Biochemist: The target is LGG-1, an autophagy protein of the Atg8 family, and the binder is a 65-residue minibinder.

Target: MKWAYKEENNFEKRRAEGDKIRRKYPDRIPVIVEKAPKSKLHDLDKKKYLVPSDLTVGQFYFLIRKRIQLRPEDALFFFVNNVIPQTMTTMGQLYQDHHEEDLFLYIAYSDESVYGGEVEKKE

Starting design: GLSPKQQKAYKDEREGYLFYVKTKGNPSPEKKANYLSWDRDDLIEDYGFTEEQADQALADFQAAQ

Co-folded model of the target and the binder:
Amino acid sequence: MKWAYKEENNFEKRRAEGDKIRRKYPDRIPVIVEKAPKSKLHDLDKKKYLVPSDLTVGQFYFLIRKRIQLRPEDALFFFVNNVIPQTMTTMGQLYQDHHEEDLFLYIAYSDESVYGGEVEKKE
Amino acid sequence: GLSPKQQKAYKDEREGYLFYVKTKGNPSPEKKANYLSWDRDDLIEDYGFTEEQADQALADFQAAQ
């Protein structure tokens, strides 16, 4: 996936920001949330979220649905490292397992259950 | 006044907070104080709040619990 946050901010800048957030807010999880490239969903108005470590993936999923104003019948899927996370996992656990070297957790969202059709997996 | 983007930021943050409190069964004051999806610098840089507006937004959120 090509992340707008990474294109707009080089690694040194992202790592410095991640370090600052983790030191200033040790109980919050810094998350980058972006729309998957081919999804027809609305974009979010911001990419960077600080969330409680005890918030579950399912709870975060509900919050994102409201922010992009999805109807109950509309599909929404999260992807972390191209895999759909379990809804009962906490954001703290997801962060521990999947944060990147810049200290951010990256989550893509899509209206389709197959991330990128696996076409861009190796680039 | 606030811009439409700034008003939406307020609304979204309040709704997220209320949802967190409800789903966690009225968490402790410490956990409530930890719910904040904003950083002050982000409010200024990303949403165009002045420093005074950003400080007021954070205070409004903390007072609304």

How does the design sit?

Structural biologist: It binds through its first two helices. On helix 1, Phe19 rests against the target's Gln59, Phe62 and Leu63, and Tyr20 hydrogen-bonds to target Asp54. Helix 2 meets the target's Asp27, Arg28, Lys46 and Pro52. All structures and binding effects here are computed, not measured.

Biochemist: What does Asp60→Glu do in binder helix 3?

Structural biologist: It is predicted to be harmless, with no gain, so the starting design remains the current lead. Neither acid keeps steady contact with the target, although binder Asn34 loses its hydrogen bond to target Asp27.

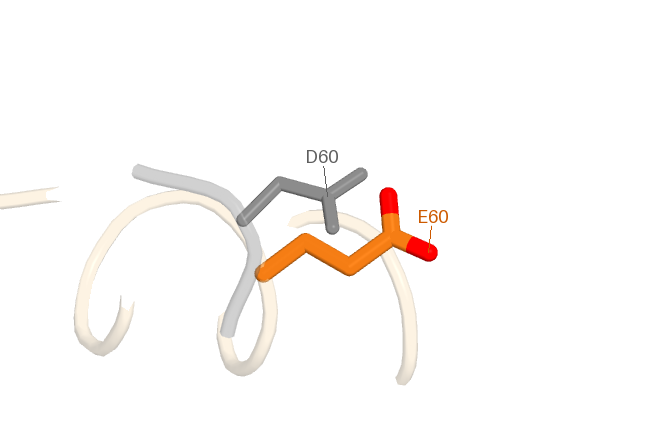
Asp60→Glu, with the old side chain gray and the new one orange; target residues, blue in close-ups, are too distant to appear. The close-ups each come from a single predicted structure, whose polar contacts are dashed; the text goes by what most predictions agree on, which may be fewer bonds.

Biochemist: And Glu13→Gln, in helix 1?

Structural biologist: That ranks better and becomes the current lead. Removing the charge costs a salt bridge with target Arg67, and the pose shifts. Binder Asp12 moves from target Arg67 to Lys66, while binder Glu15 and Tyr35 settle against target Phe62 and Leu55, respectively. Some contact with target Pro52 and Arg28 is lost. Gln13 has no steady partner, so the benefit probably comes from the new seating.

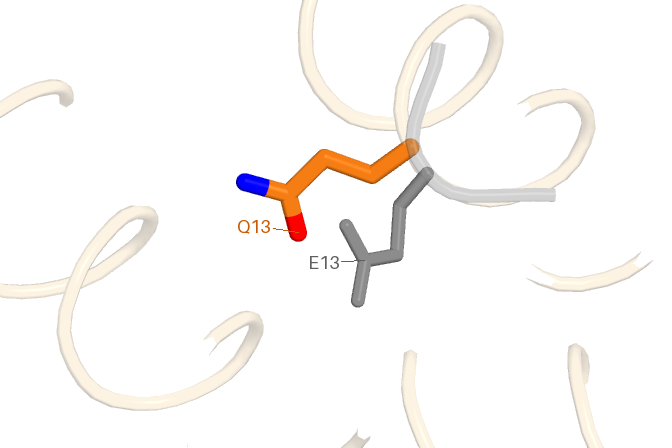
Glu13→Gln, with the old binder laid onto the new pose and no target residue near enough to draw.

Biochemist: What about Lys24→Ser, further along that helix?

Structural biologist: It outperforms the current lead by a wide margin in silico and is kept. Lysine lies against target Asp54 and hydrogen-bonds to its backbone, whereas serine bonds to target Gln59. A short polar side chain seems to fit this spot more comfortably.

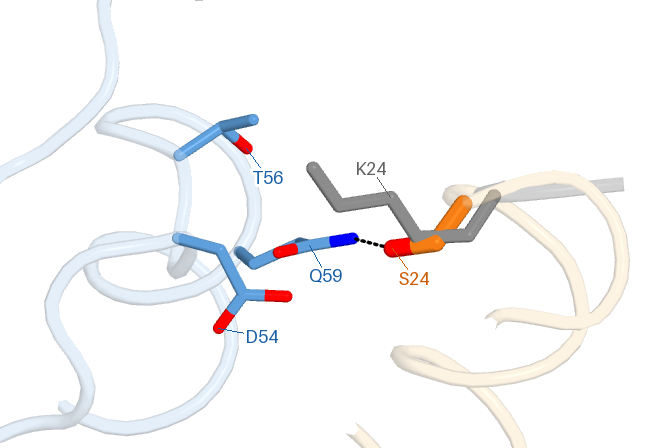
Lys24→Ser beside target Asp54, Thr56 and Gln59.

Biochemist: How does Ser24→Gln compare?

Structural biologist: It ranks far worse, so serine stays. The hydrogen bond to target Gln59 disappears, and glutamine only grazes that residue, Asp54 and Leu55. Like lysine, it may be too long to place its polar tip where serine does.

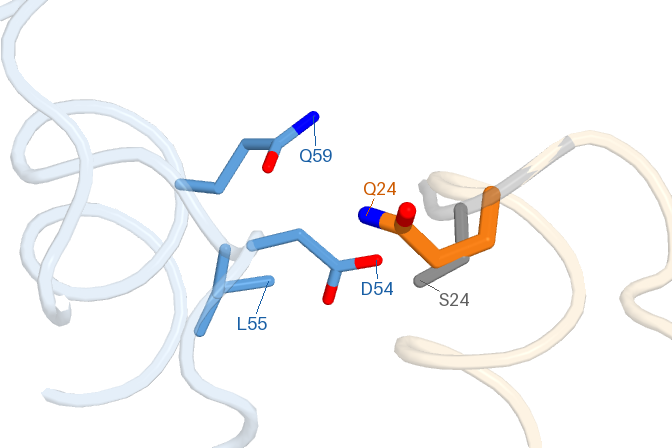
Ser24→Gln with target Asp54, Leu55 and Gln59, the old binder laid onto the new pose.

Biochemist: What happens with Phe19→Trp in helix 1?

Structural biologist: The mutation is predicted to be very harmful and is dropped. Phenylalanine covers target Gln59 and Phe62; tryptophan keeps only Phe62, although binder Thr23 now leans on Gln59. Binder Tyr35 also leaves target Leu55, and binder Asp46 loses its salt bridge with target Arg67, suggesting that the larger ring disturbs helix 2's fit.

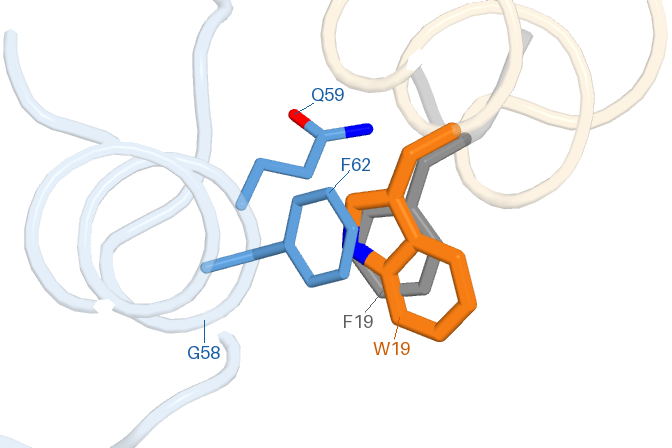
Phe19→Trp beside target Gly58, Gln59 and Phe62.

Biochemist: And Glu15→Phe, one turn earlier?

Structural biologist: This variant underperforms badly in silico, so glutamate stays. The new ring lies against target Phe62, but the salt bridge with target Lys66 is gone. Aromatic packing apparently cannot make up for that charge pair.

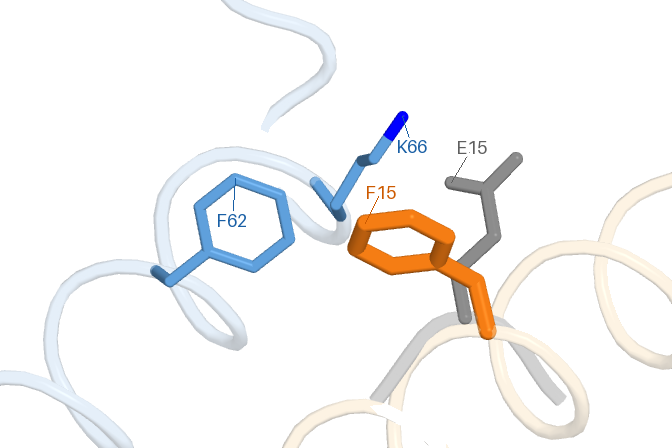
Glu15→Phe with target Phe62 and Lys66.

Biochemist: How does Tyr20→His fare, also in helix 1?

Structural biologist: It ranks far worse and is set aside. Tyrosine both rests on target Asp54 and hydrogen-bonds to it. The shorter histidine may not reach, but its pose is too uncertain to support a firm explanation.

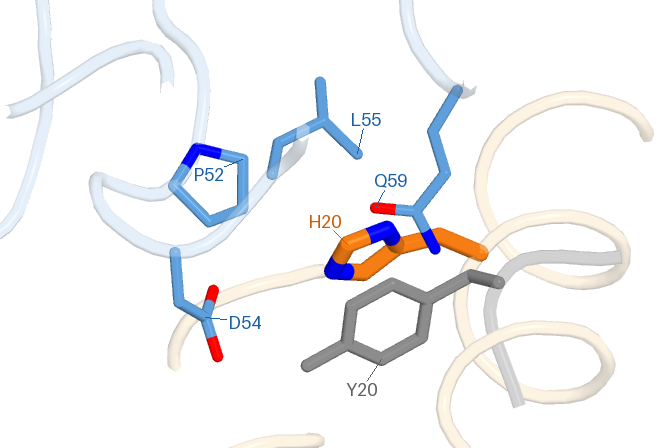
Tyr20→His with target Pro52, Asp54, Leu55 and Gln59.

Biochemist: Over in helix 2, what does Asp42→Ile do?

Structural biologist: It is predicted to be helpful and joins the current lead. Aspartate forms salt bridges with target Lys46 and Arg67, while isoleucine merely brushes Arg67, and binder Trp38 loses its packing against target Leu50. These contacts don't explain the gain, though isoleucine generally suits a helix better than aspartate.

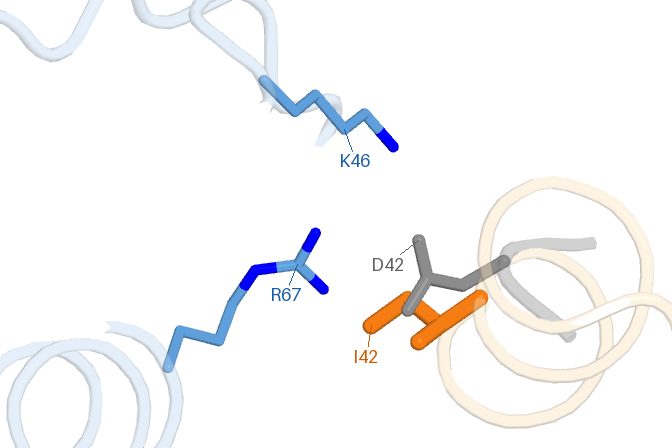
Asp42→Ile near target Lys46 and Arg67.

Biochemist: What about Lys31→Tyr, early in helix 2?

Structural biologist: The ranking is essentially unchanged, and lysine stays. Either side chain lies against target Asp54, and added contact between binder Tyr20 and target Gln59 brings no clear benefit. The positive charge seems dispensable here.

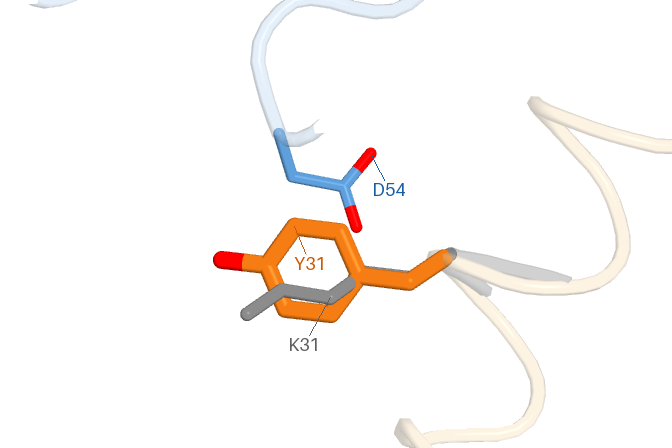
Lys31→Tyr beside target Asp54.

Biochemist: And Ser37→Trp, in the same helix?

Structural biologist: That ranks worse and isn't kept. Serine's hydrogen bond to target Arg28 gives way to packing against Arg28 and Leu50. The arginine also loses its contact with binder Trp38 and its salt bridge with binder Asp41, so the bulky ring probably displaces more suitable partners.

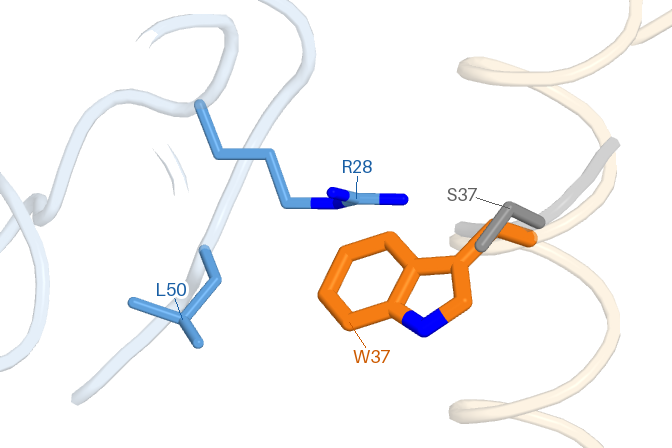
Ser37→Trp with target Arg28 and Leu50.

Biochemist: Next door, what comes of Trp38→Phe?

Structural biologist: It outperforms the current lead in silico and replaces it. Tryptophan touches the target's Arg28, Val51, Pro52, Leu55, Phe60 and Leu63 and hydrogen-bonds to its Leu50 backbone. Phenylalanine keeps only Val51, Pro52 and Leu63, while binder Asp46 gains packing against target Arg67. Despite touching less, the smaller ring may sit more easily in this hydrophobic pocket.

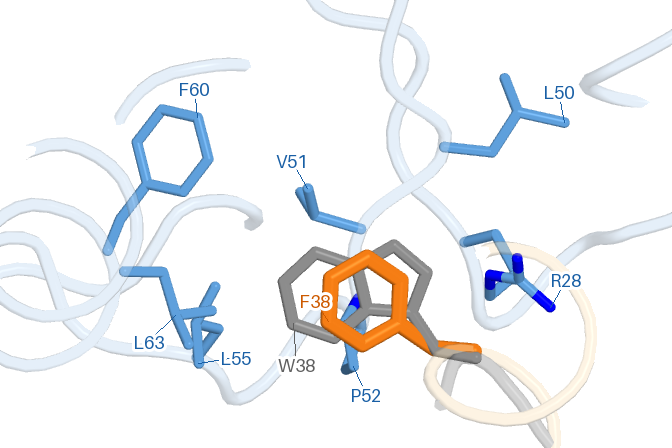
Trp38→Phe among target Arg28, Leu50, Val51, Pro52, Leu55, Phe60 and Leu63.

Biochemist: Back in helix 1, what does Phe19→Thr do?

Structural biologist: It ranks far worse, so phenylalanine remains. Threonine hardly reaches target Gln59 and misses Phe62, and binder Asp46 loses its packing against target Arg67. Its short, β-branched side chain may suit both the surface and the helix poorly.

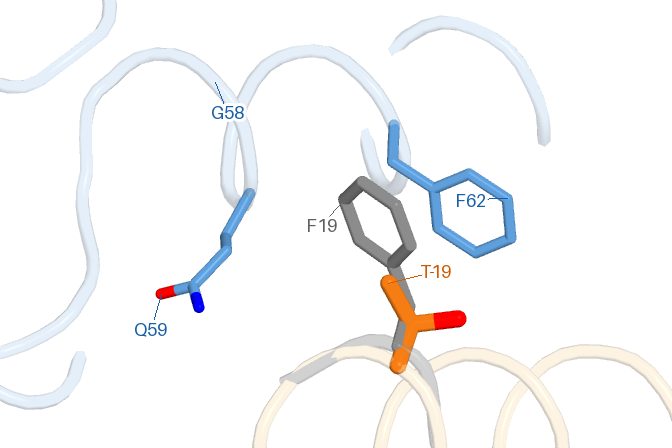
Phe19→Thr near target Gly58, Gln59 and Phe62.

Biochemist: And its neighbour, with Tyr20→Asn?

Structural biologist: This one is predicted to be harmful and is dropped. The position gives up target Asp54, keeping contact with Gln59 and adding a backbone hydrogen bond to it. Binder Ile42 gains target Leu63, but helix 2 loses contacts with target Asp27, Pro52 and Arg67. Together with histidine, this suggests that tyrosine's reach to Asp54 matters.

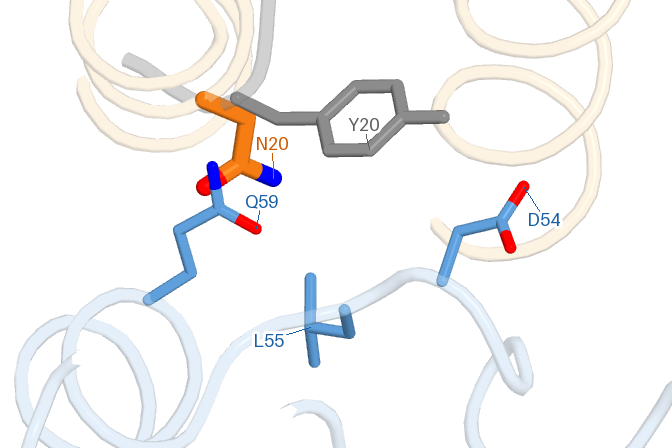
Tyr20→Asn with target Asp54, Leu55 and Gln59.

Biochemist: How about Asn34→Glu in helix 2?

Structural biologist: In silico it underperforms by a large margin, and asparagine stays. A hydrogen bond to the backbone of target Asp27 is replaced by a negative charge close to target Asp27 and Asp54, so repulsion is the likely cause. Binder Tyr20 and Tyr35 also lose packing against target Asp54 and Pro52, respectively.

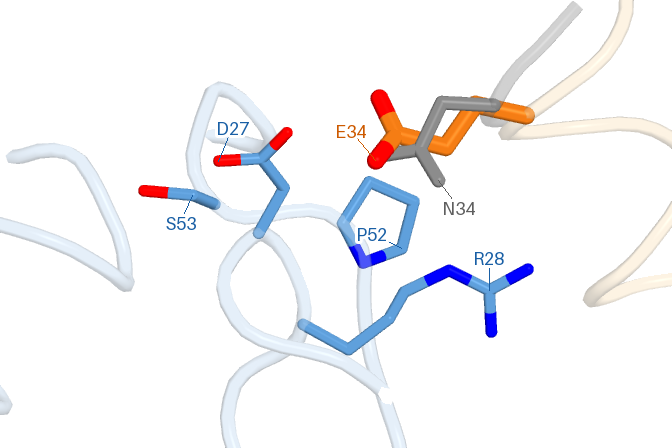
Asn34→Glu with target Asp27, Arg28, Pro52 and Ser53.

Biochemist: What does Phe19→Gln do in helix 1?

Structural biologist: It ranks about the same, leaving the current lead in place. Glutamine only skims target Gln59 and gives up Phe62, much as threonine does, so contacts don't explain their different outcomes. The ring is evidently not essential; perhaps glutamine is tolerated because it favors a helix and lacks tryptophan's bulk.

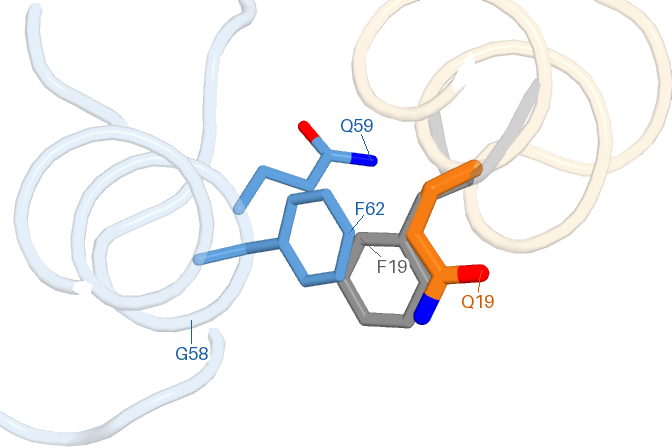
Phe19→Gln near target Gly58, Gln59 and Phe62.

Biochemist: And Phe38→Ala, in helix 2?

Structural biologist: It is predicted to be very harmful and isn't kept. The binder adopts a different pose, with alanine against target Tyr25 and Arg28 instead of Val51, Pro52 and Leu63. A methyl group is probably too small to anchor it in the pocket that either aromatic ring occupies.

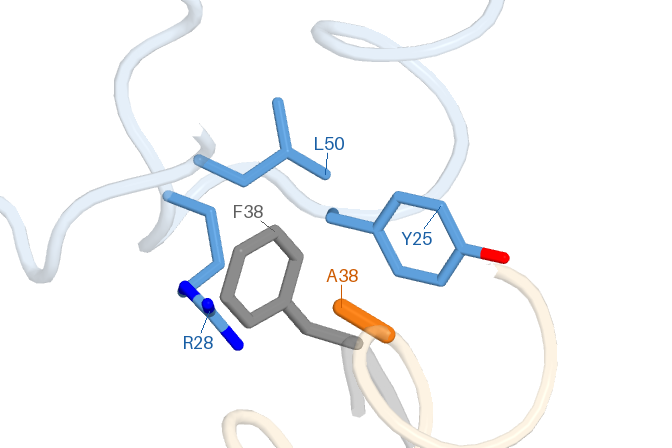
Phe38→Ala with target Tyr25, Arg28 and Leu50, the old binder laid onto the new pose.

Biochemist: Which design comes out best overall?

Structural biologist: The one carrying Glu13→Gln + Lys24→Ser + Asp42→Ile + Trp38→Phe. It ranks far better than the start, and its interface is predicted with confidence.

Final design: GLSPKQQKAYKDQREGYLFYVKTSGNPSPEKKANYLSFDRDILIEDYGFTEEQADQALADFQAAQ

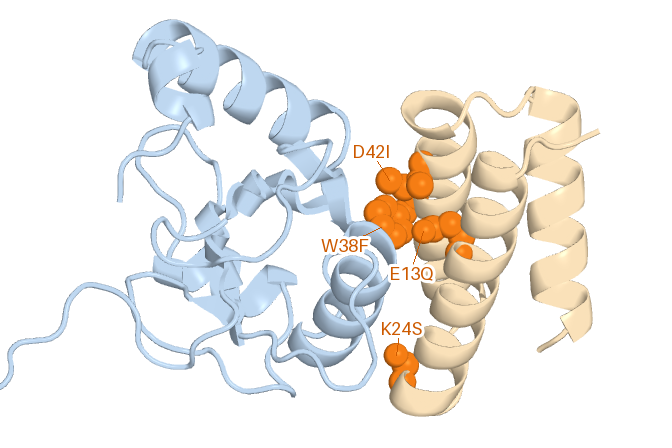
The final complex, with the target pale blue, the binder pale orange and side chains that differ from the start as orange spheres.

Biochemist: So what does this target want from a binder?

Structural biologist: The predictions favor an aromatic anchor at binder position 38 against target Val51, Pro52 and Leu63, with phenylalanine ahead of tryptophan. Around it they favor well-matched polar partners: binder Glu15 for target Lys66, Tyr20 for target Asp54, a small Ser24 for target Gln59, and a neutral Asn34 for the backbone of target Asp27. Glutamine at 13 and isoleucine at 42 rank above the original acids, so not every salt bridge is worth keeping. Position 19 accepts phenylalanine or glutamine, but not tryptophan or threonine. The predictions also disfavor shorter side chains at 20, long ones at 24, negative charge at 34, bulk at 37 and removing the ring at 38.